# Weighing mutations in a minibinder against Hydra dUTPase

The target is deoxyuridine 5'-triphosphate nucleotidohydrolase (dUTPase) from Hydra vulgaris: MKTVKIIDTKGWSLYATKGSAAFDLRSTERKVILPYQRILISTGVFISEMDRDLQGWITSKSGLAIQNGITVLNSPGIIDSDYRDEIYVILYSSSIETYIVTVGQSIAQMTFVPFFLQKEFHGL

The starting minibinder has 91 residues: RPRARDILFVLNEGGEISDENFEEKYEEARKAFREIVREEALEDEDSDDFEVSIVEEGGIVYIMFIKDIRGKNGRPLTVITINTYKRKPKQ

Backbone model:
């Protein structure tokens, strides 16, 4: 049994029930993304507890990527099990058009992934 | 006006699942979920009022249970258990 406790300061419904291991990260603010700009997005989400052999993965939403050229620049963005600051998302535009992120808009996904501790990877 | 909400994810690895043992694995996961809800809830909760999602992808079966409760700290709490199984190959 592995656990993660999350504080969602905005209280938006974040988890899809259709078997997705991901939940939506939503922007707390209106932001303009210029062509080829990278920008930092506040989510209002914090990890309050996480088992040491888990990590968070922040990934792009496919619709934003294909339709608007908006991706998570460092996908997968790794959240270490001891990270306790607000979770931010780094968005990047590959479009020649300006994009506007609105308050409450889903802009990324986060999942929790088990990983092998170093003692299990001896010699790599 | 949205209010702050806590979320508890519980991730369990359940071993292998097959048509023969599916009901057993499901009931084990369901009972474990009800125990966690009982432990985390501020007040008695209806044990039958929860969401279930079952998905198979790439030889992996996920059985998920979801319930919104009021946590011991008086705040809204979403409890989510995710039970992961390897699909036993058919003979």
């Amino acid at each position: 049994m592995k656990t993660v406790k999350i504080i969602d300061t905005k209280g938006w419904s974040l988890y899809a029930t259709k078997g997705s291991a991901a939940f939506d990260l939503r922007s707390t603010e209106r932001k303009v993304i210029l062509p080829y700009q990278r920008i930092l997005i506040s989510t209002g989400v914090f990890i309050s507890e996480m088992d040491r052999d888990l990590q968070g993965w922040i990934t792009s939403k496919s619709g934003l990527a294909i339709q608007n050229g908006i991706t998570v620049l460092n996908s997968p963005g790794i959240i270490d099990s001891d990270y306790r600051d607000e979770i931010y998302v780094i968005l990047y535009s590959s479009s020649i058009e300006t994009y506007i992120v609105t308050v409450g808009q889903s802009i990324a996904q986060m999942t929790f992934v088990p990983f092998f501790l170093q003692k299990e990877f001896h010699g790599l | 006006r949205p209010r702050a909400r806590d979320i508890l994810f519980v991730l369990n690895e359940g071993g292998e699942i097959s048509d023969e043992n599916f009901e057993e694995k499901y009931e084990e996961a369901r009972k474990a979920f009800r125990e966690i809800v009982r432990e985390e809830a501020l007040e008695d909760e209806d044990s039958d009022d929860f969401e279930v999602s079952i998905v198979e992808e790439g030889g992996i079966v996920y059985i998920m249970f979801i319930k919104d409760i009021r946590g011991k700290n008086g705040r809204p709490l979403t409890v989510i258990t995710i039970n992961t199984y390897k699909r036993k190959p058919k003979q």

The binder's first strand pairs with the target's N-terminal strand. Binder R5, I7, F9 and L11 make backbone hydrogen bonds to target D8, I6, V4 and K2, respectively, while later binder strands meet target Y15. All structures and binding effects here are computed, not measured, and may be mistaken.

Each variant is built on the best design so far, called the reference. Residues belong to the binder unless marked as the target's.

## R5V and L11D

Q: R5 pairs with target D8, while L11 pairs with target K2 and touches target L54. What happens with R5V and L11D?

A: The variant ranks worse, and its placement on the target is uncertain. Aspartate may be poorly suited to a hydrophobic contact, though R5V could share the blame.

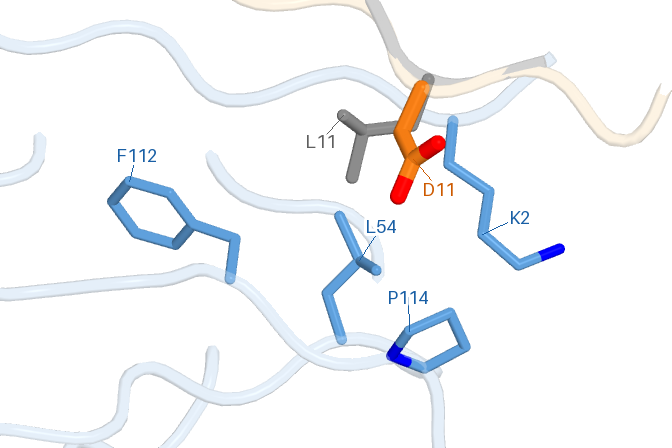
L11D, overlaid on the earlier design's pose, with the old side chain gray, the new one orange and target K2, L54, F112 and P114 blue. In every panel, a dashed line is a polar contact in that particular model; some don't hold up in repeat predictions, and the text doesn't count them.

## R3N

Q: R3, in the opening loop, makes a backbone hydrogen bond to target G11. How does R3N compare?

A: It scores above the start and becomes the reference. N3 keeps the same bond, so the contacts leave the gain unexplained. Removing a positive charge near target K10 may help.

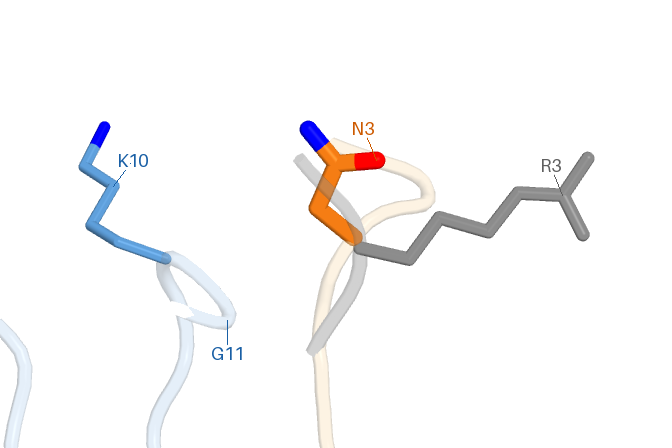
R3N beside target K10 and G11.

## R5N

Q: R5, on the first strand, bonds to target D8 through its backbone. What does R5N do?

A: It brings a large predicted loss, although the bond survives. Perhaps arginine offers longer-range attraction to the acidic target residue, or asparagine, a poor strand former, unsettles the pairing.

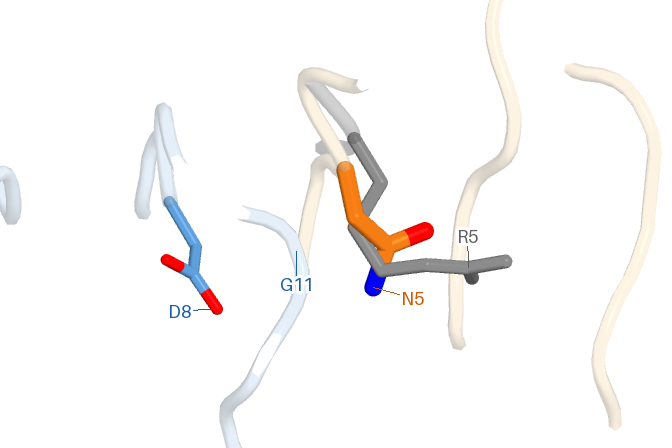
R5N with target D8 and G11.

## I7M, L11E and E51Y

Q: I7 pairs with and rests against target I6, L11 meets target K2 and L54, and second-strand E51 has no lasting contact. Where do I7M, L11E and E51Y land?

A: Far below the reference, with no reliable binding arrangement predicted. An acid at position 11 is again a suspect, but the three effects cannot be separated.

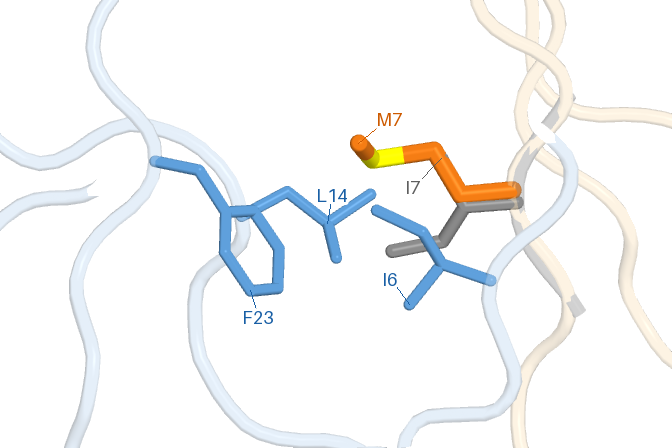
I7M near target I6, L14 and F23.

## R1A, A4Q and D6A

Q: In the loop, R1 lies near the like-charged target K10 and A4 touches target T9. On the strand, D6 grazes target I6 and I7. What follows from R1A, A4Q and D6A?

A: The ranking hardly moves, and the reference stays. A1 meets target T9, Q4 reaches target I7 and T9, and A6 remains peripheral. Added contacts need not improve a design.

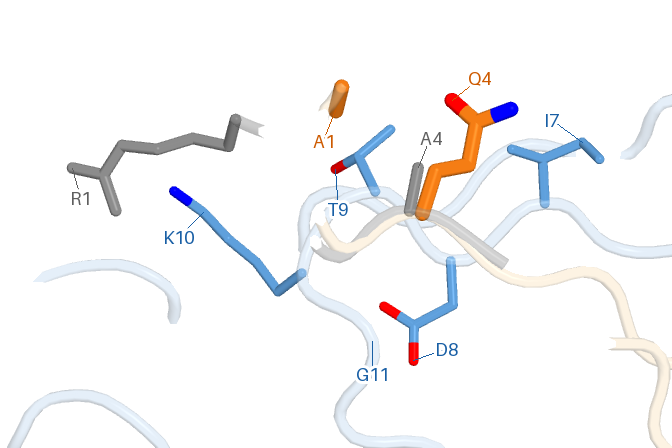
A4Q and R1A along target I7 through G11.

## V10E and V55Y

Q: First-strand V10 lies against target M1 and T3, and second-strand V55 against target G19. How do V10E and V55Y fare?

A: They rank far worse, and the binder has no dependable modelled position. Glutamate may spoil a nonpolar contact, tyrosine may crowd the target's loop, or both.

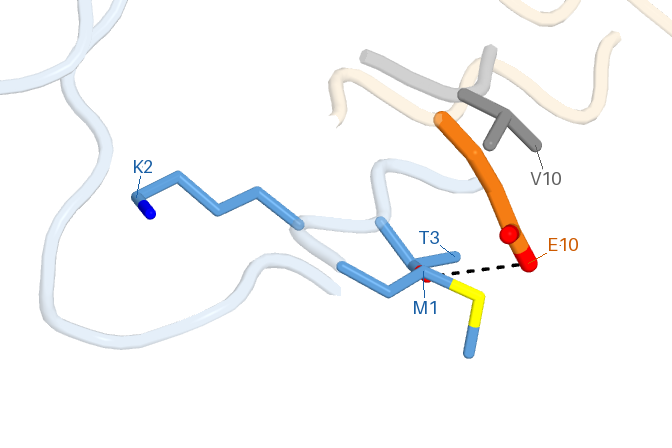
V10E beside target M1, K2 and T3.

## A32L and V55S

Q: A32, in the first helix, has no regular target contact, while V55 touches target G19. What about A32L with V55S?

A: This is a predicted gain, and both mutations carry forward. L32 reaches target M1, S55 only brushes target G19, and L11 shifts from target L54 to P114. The added hydrophobic contact at position 32 is a plausible cause, though neither mutation is tested alone.

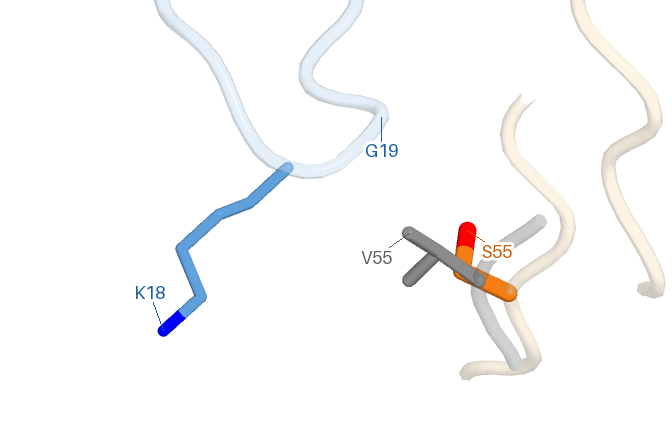
V55S beside target K18 and G19.

## D6E and S18D

Q: D6 skims target I6 and I7, and loop residue S18 has no stable target partner. Do D6E and S18D change the ranking?

A: Not appreciably, so neither is kept. E6 stays marginal and D18 unengaged. F9 gains contact with target I6, and L11 with target L54 and F112, without evident benefit.

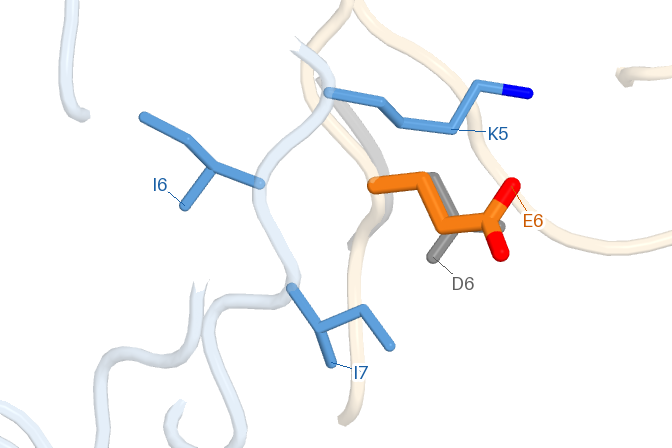
D6E with target K5, I6 and I7.

## R5H and I80V

Q: R5 pairs with target D8, and fourth-strand I80 sits against target Y15 and F23. What comes of R5H and I80V?

A: The variant scores below the reference. H5 retains the backbone bond, but V80 loses its contacts and L11 leaves target P114. Valine may be too short to reach the aromatic rings, and the R5N result suggests that losing arginine also costs something.

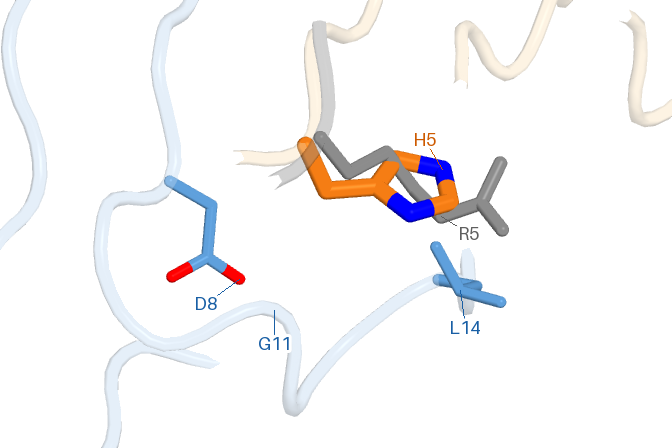
R5H near target D8, G11 and L14.

## L11K

Q: In the reference, L11 pairs with target K2 and leans on target P114. How does L11K rank?

A: It ranks worse. K11 keeps the pairing and adds a hydrogen bond to the backbone of target F112, but gives up the packing. Together with the acidic variants, this suggests that the site prefers a hydrophobic side chain to either charge.

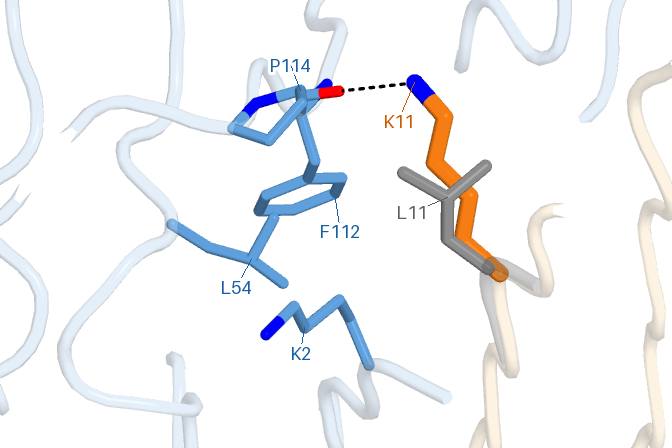
L11K among target K2, L54, F112 and P114.

## R1S, Y62T and I66V

Q: R1 now rests on target T9. On the third strand, Y62 has no consistent contact and I66 touches target Y15. What is the effect of R1S, Y62T and I66V?

A: The variant ranks better and becomes the reference. S1 adds a hydrogen bond to the backbone of target T9, T62 grazes target G19, and V66 still meets target Y15. R5 also gains contact with target G11, and L11 with target L54. The serine bond may steady the loop, but the credit belongs to the set.

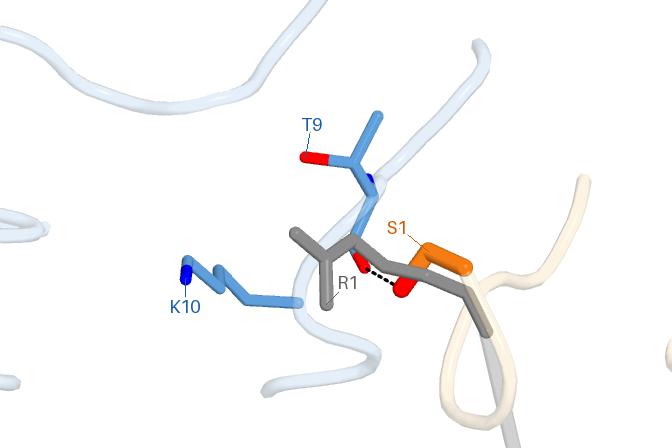
R1S beside target T9 and K10.

## L8I and L32F

Q: First-strand L8 contacts target K5, and helical L32 contacts target M1. Where do L8I and L32F leave the design?

A: About level, so the reference stands. Both new residues keep those partners, although R5, V10 and L11 each shed some packing. Positions 8 and 32 appear to allow some choice of hydrophobic shape.

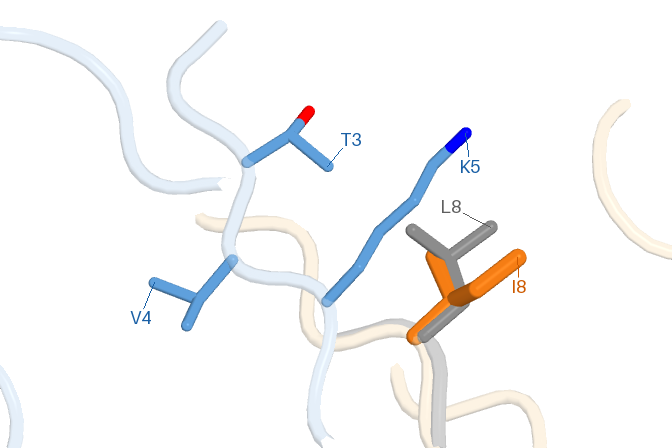
L8I alongside target T3, V4 and K5.

## F9R and L11F

Q: F9 pairs with target V4 and nestles among target V4, A21, F23 and F112, while L11 meets target K2 and L54. What do F9R and L11F bring?

A: A predicted loss. Both backbone pairings persist, and F11 touches target K2, L54 and F112. R9 bonds to the backbone of target A21 but keeps only target F112 as a packing partner. A charge in this hydrophobic patch is the likelier problem, though it is not isolated.

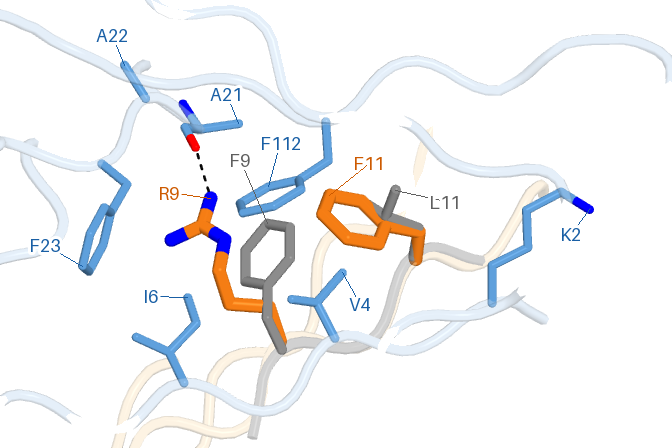
F9R and L11F with target K2, V4, A21, F23 and F112.

## I7S and V66W

Q: I7 pairs with target I6 and fits against target I6, L14 and F23, while V66 touches target Y15. How do I7S and V66W compare?

A: They score below the reference. S7 keeps only the backbone bond, and W66 meets target K18 instead of Y15. Serine probably leaves hydrophobic surface uncovered, and tryptophan may be too bulky for valine's place.

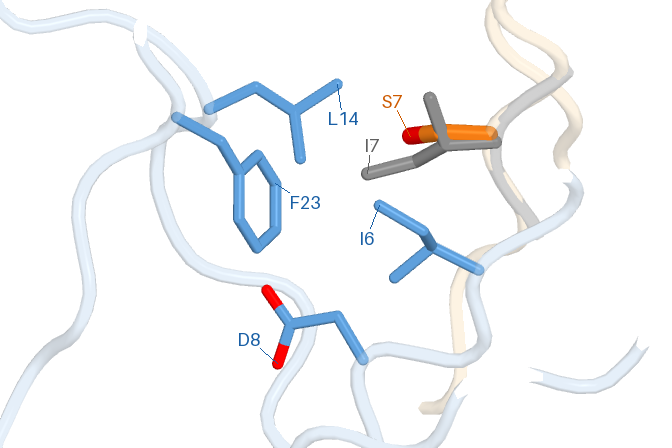
I7S with target I6, D8, L14 and F23.

## F9I and S18T

Q: F9 occupies the patch formed by target V4, A21, F23 and F112, and S18 remains unengaged. What happens with F9I and S18T?

A: The pair scores above the reference and is kept. I9 preserves the backbone bond to target V4 and contacts target Y15 and F112, while T18 finds no partner. Isoleucine is hydrophobic and favors strands, which may explain the gain, but an indirect effect of T18 remains possible.

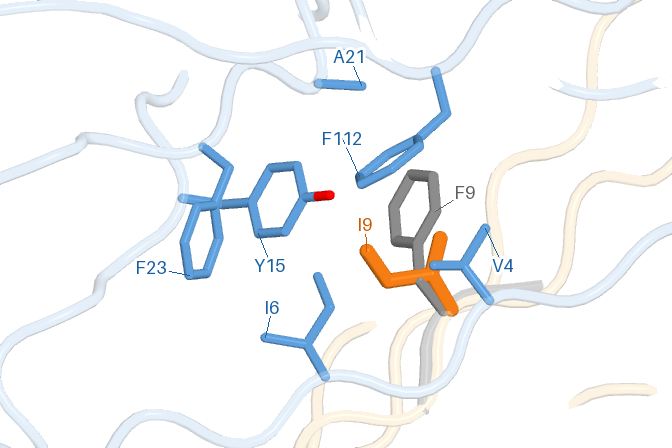
F9I among target V4, I6, Y15, A21, F23 and F112.

## A4L and T62K

Q: A4 touches target T9, and T62 now has no persistent contact. Do A4L and T62K matter?

A: The result is roughly a tie, and neither carries forward. L4 extends to target I7 as well as T9, and K62 brushes target G19 and S20. As with Q4, extra reach at this edge seems to add little.

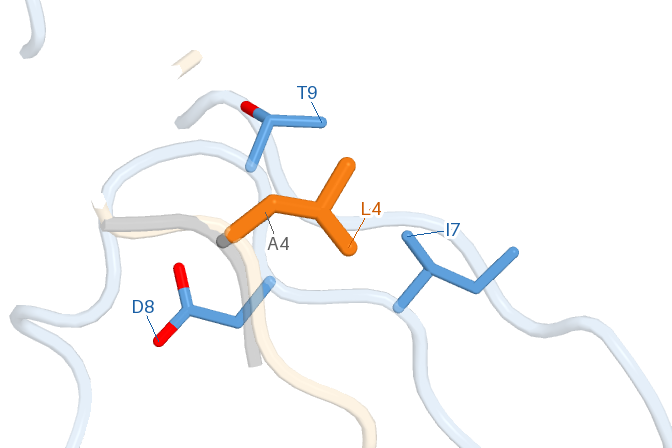
A4L beside target I7, D8 and T9.

## A4H and L8Y

Q: A4 sits against target T9, and L8 against target K5. How does the design fare with A4H and L8Y?

A: It ranks worse. H4 still meets target T9, Y8 spans target T3 and K5, and N3 gains contact with target K10. These contacts do not explain the loss.

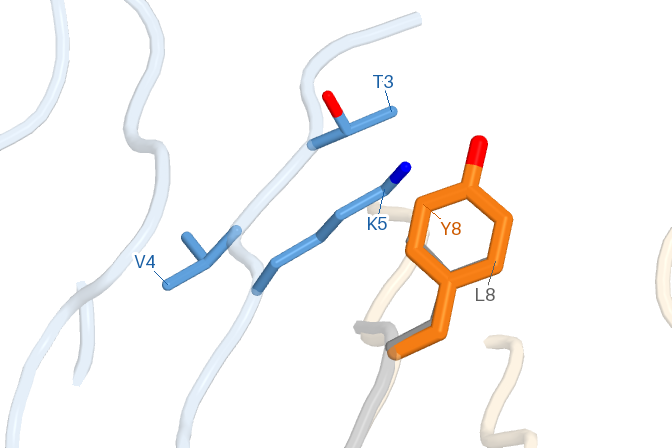
L8Y alongside target T3, V4 and K5.

## The resulting design

The best design overall is the variant that adds F9I and S18T to the earlier R1S, R3N, A32L, V55S, Y62T and I66V. It ranks far better than the start, and its interface is predicted with confidence.

Its sequence is: SPNARDILIVLNEGGEITDENFEEKYEEARKLFREIVREEALEDEDSDDFEVSISEEGGIVTIMFVKDIRGKNGRPLTVITINTYKRKPKQ

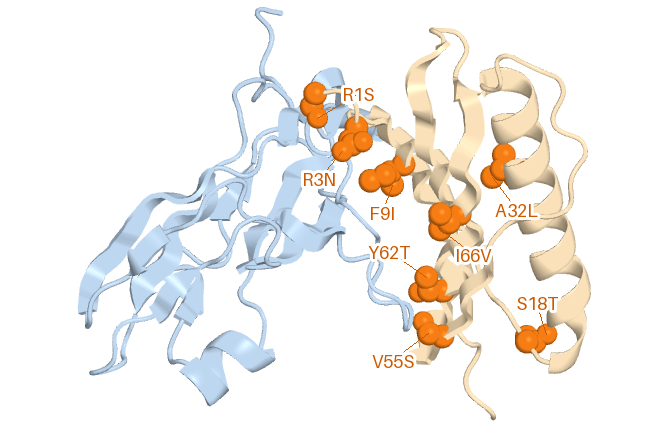
The whole final complex, with the target pale blue, the binder pale orange and side chains that differ from the start as orange spheres.

## What this target wants from a binder

The predictions favor a strand whose positions 5, 7, 9 and 11 pair with the backbone of target D8, I6, V4 and K2. Side chains matter even when that pairing holds. Arginine is preferred at 5, and hydrophobic residues at the others: isoleucine at 7 against target I6 and F23, isoleucine at 9 against target Y15 and F112, and leucine at 11 against target L54.

Around this strand, the favored design covers target M1 with V10 and L32, target Y15 with M64 and I80, and target A21 with I82. It places a small residue at 55 beside target G19, serine at 1 by target T9, and asparagine at 3. Position 6 appears tolerant.

The predictions argue most directly against asparagine at 5 and lysine at 11. Combined mutations also caution against charges at 9, 10 and 11, shorter side chains at 7 and 80, and large aromatics at 55 and 66.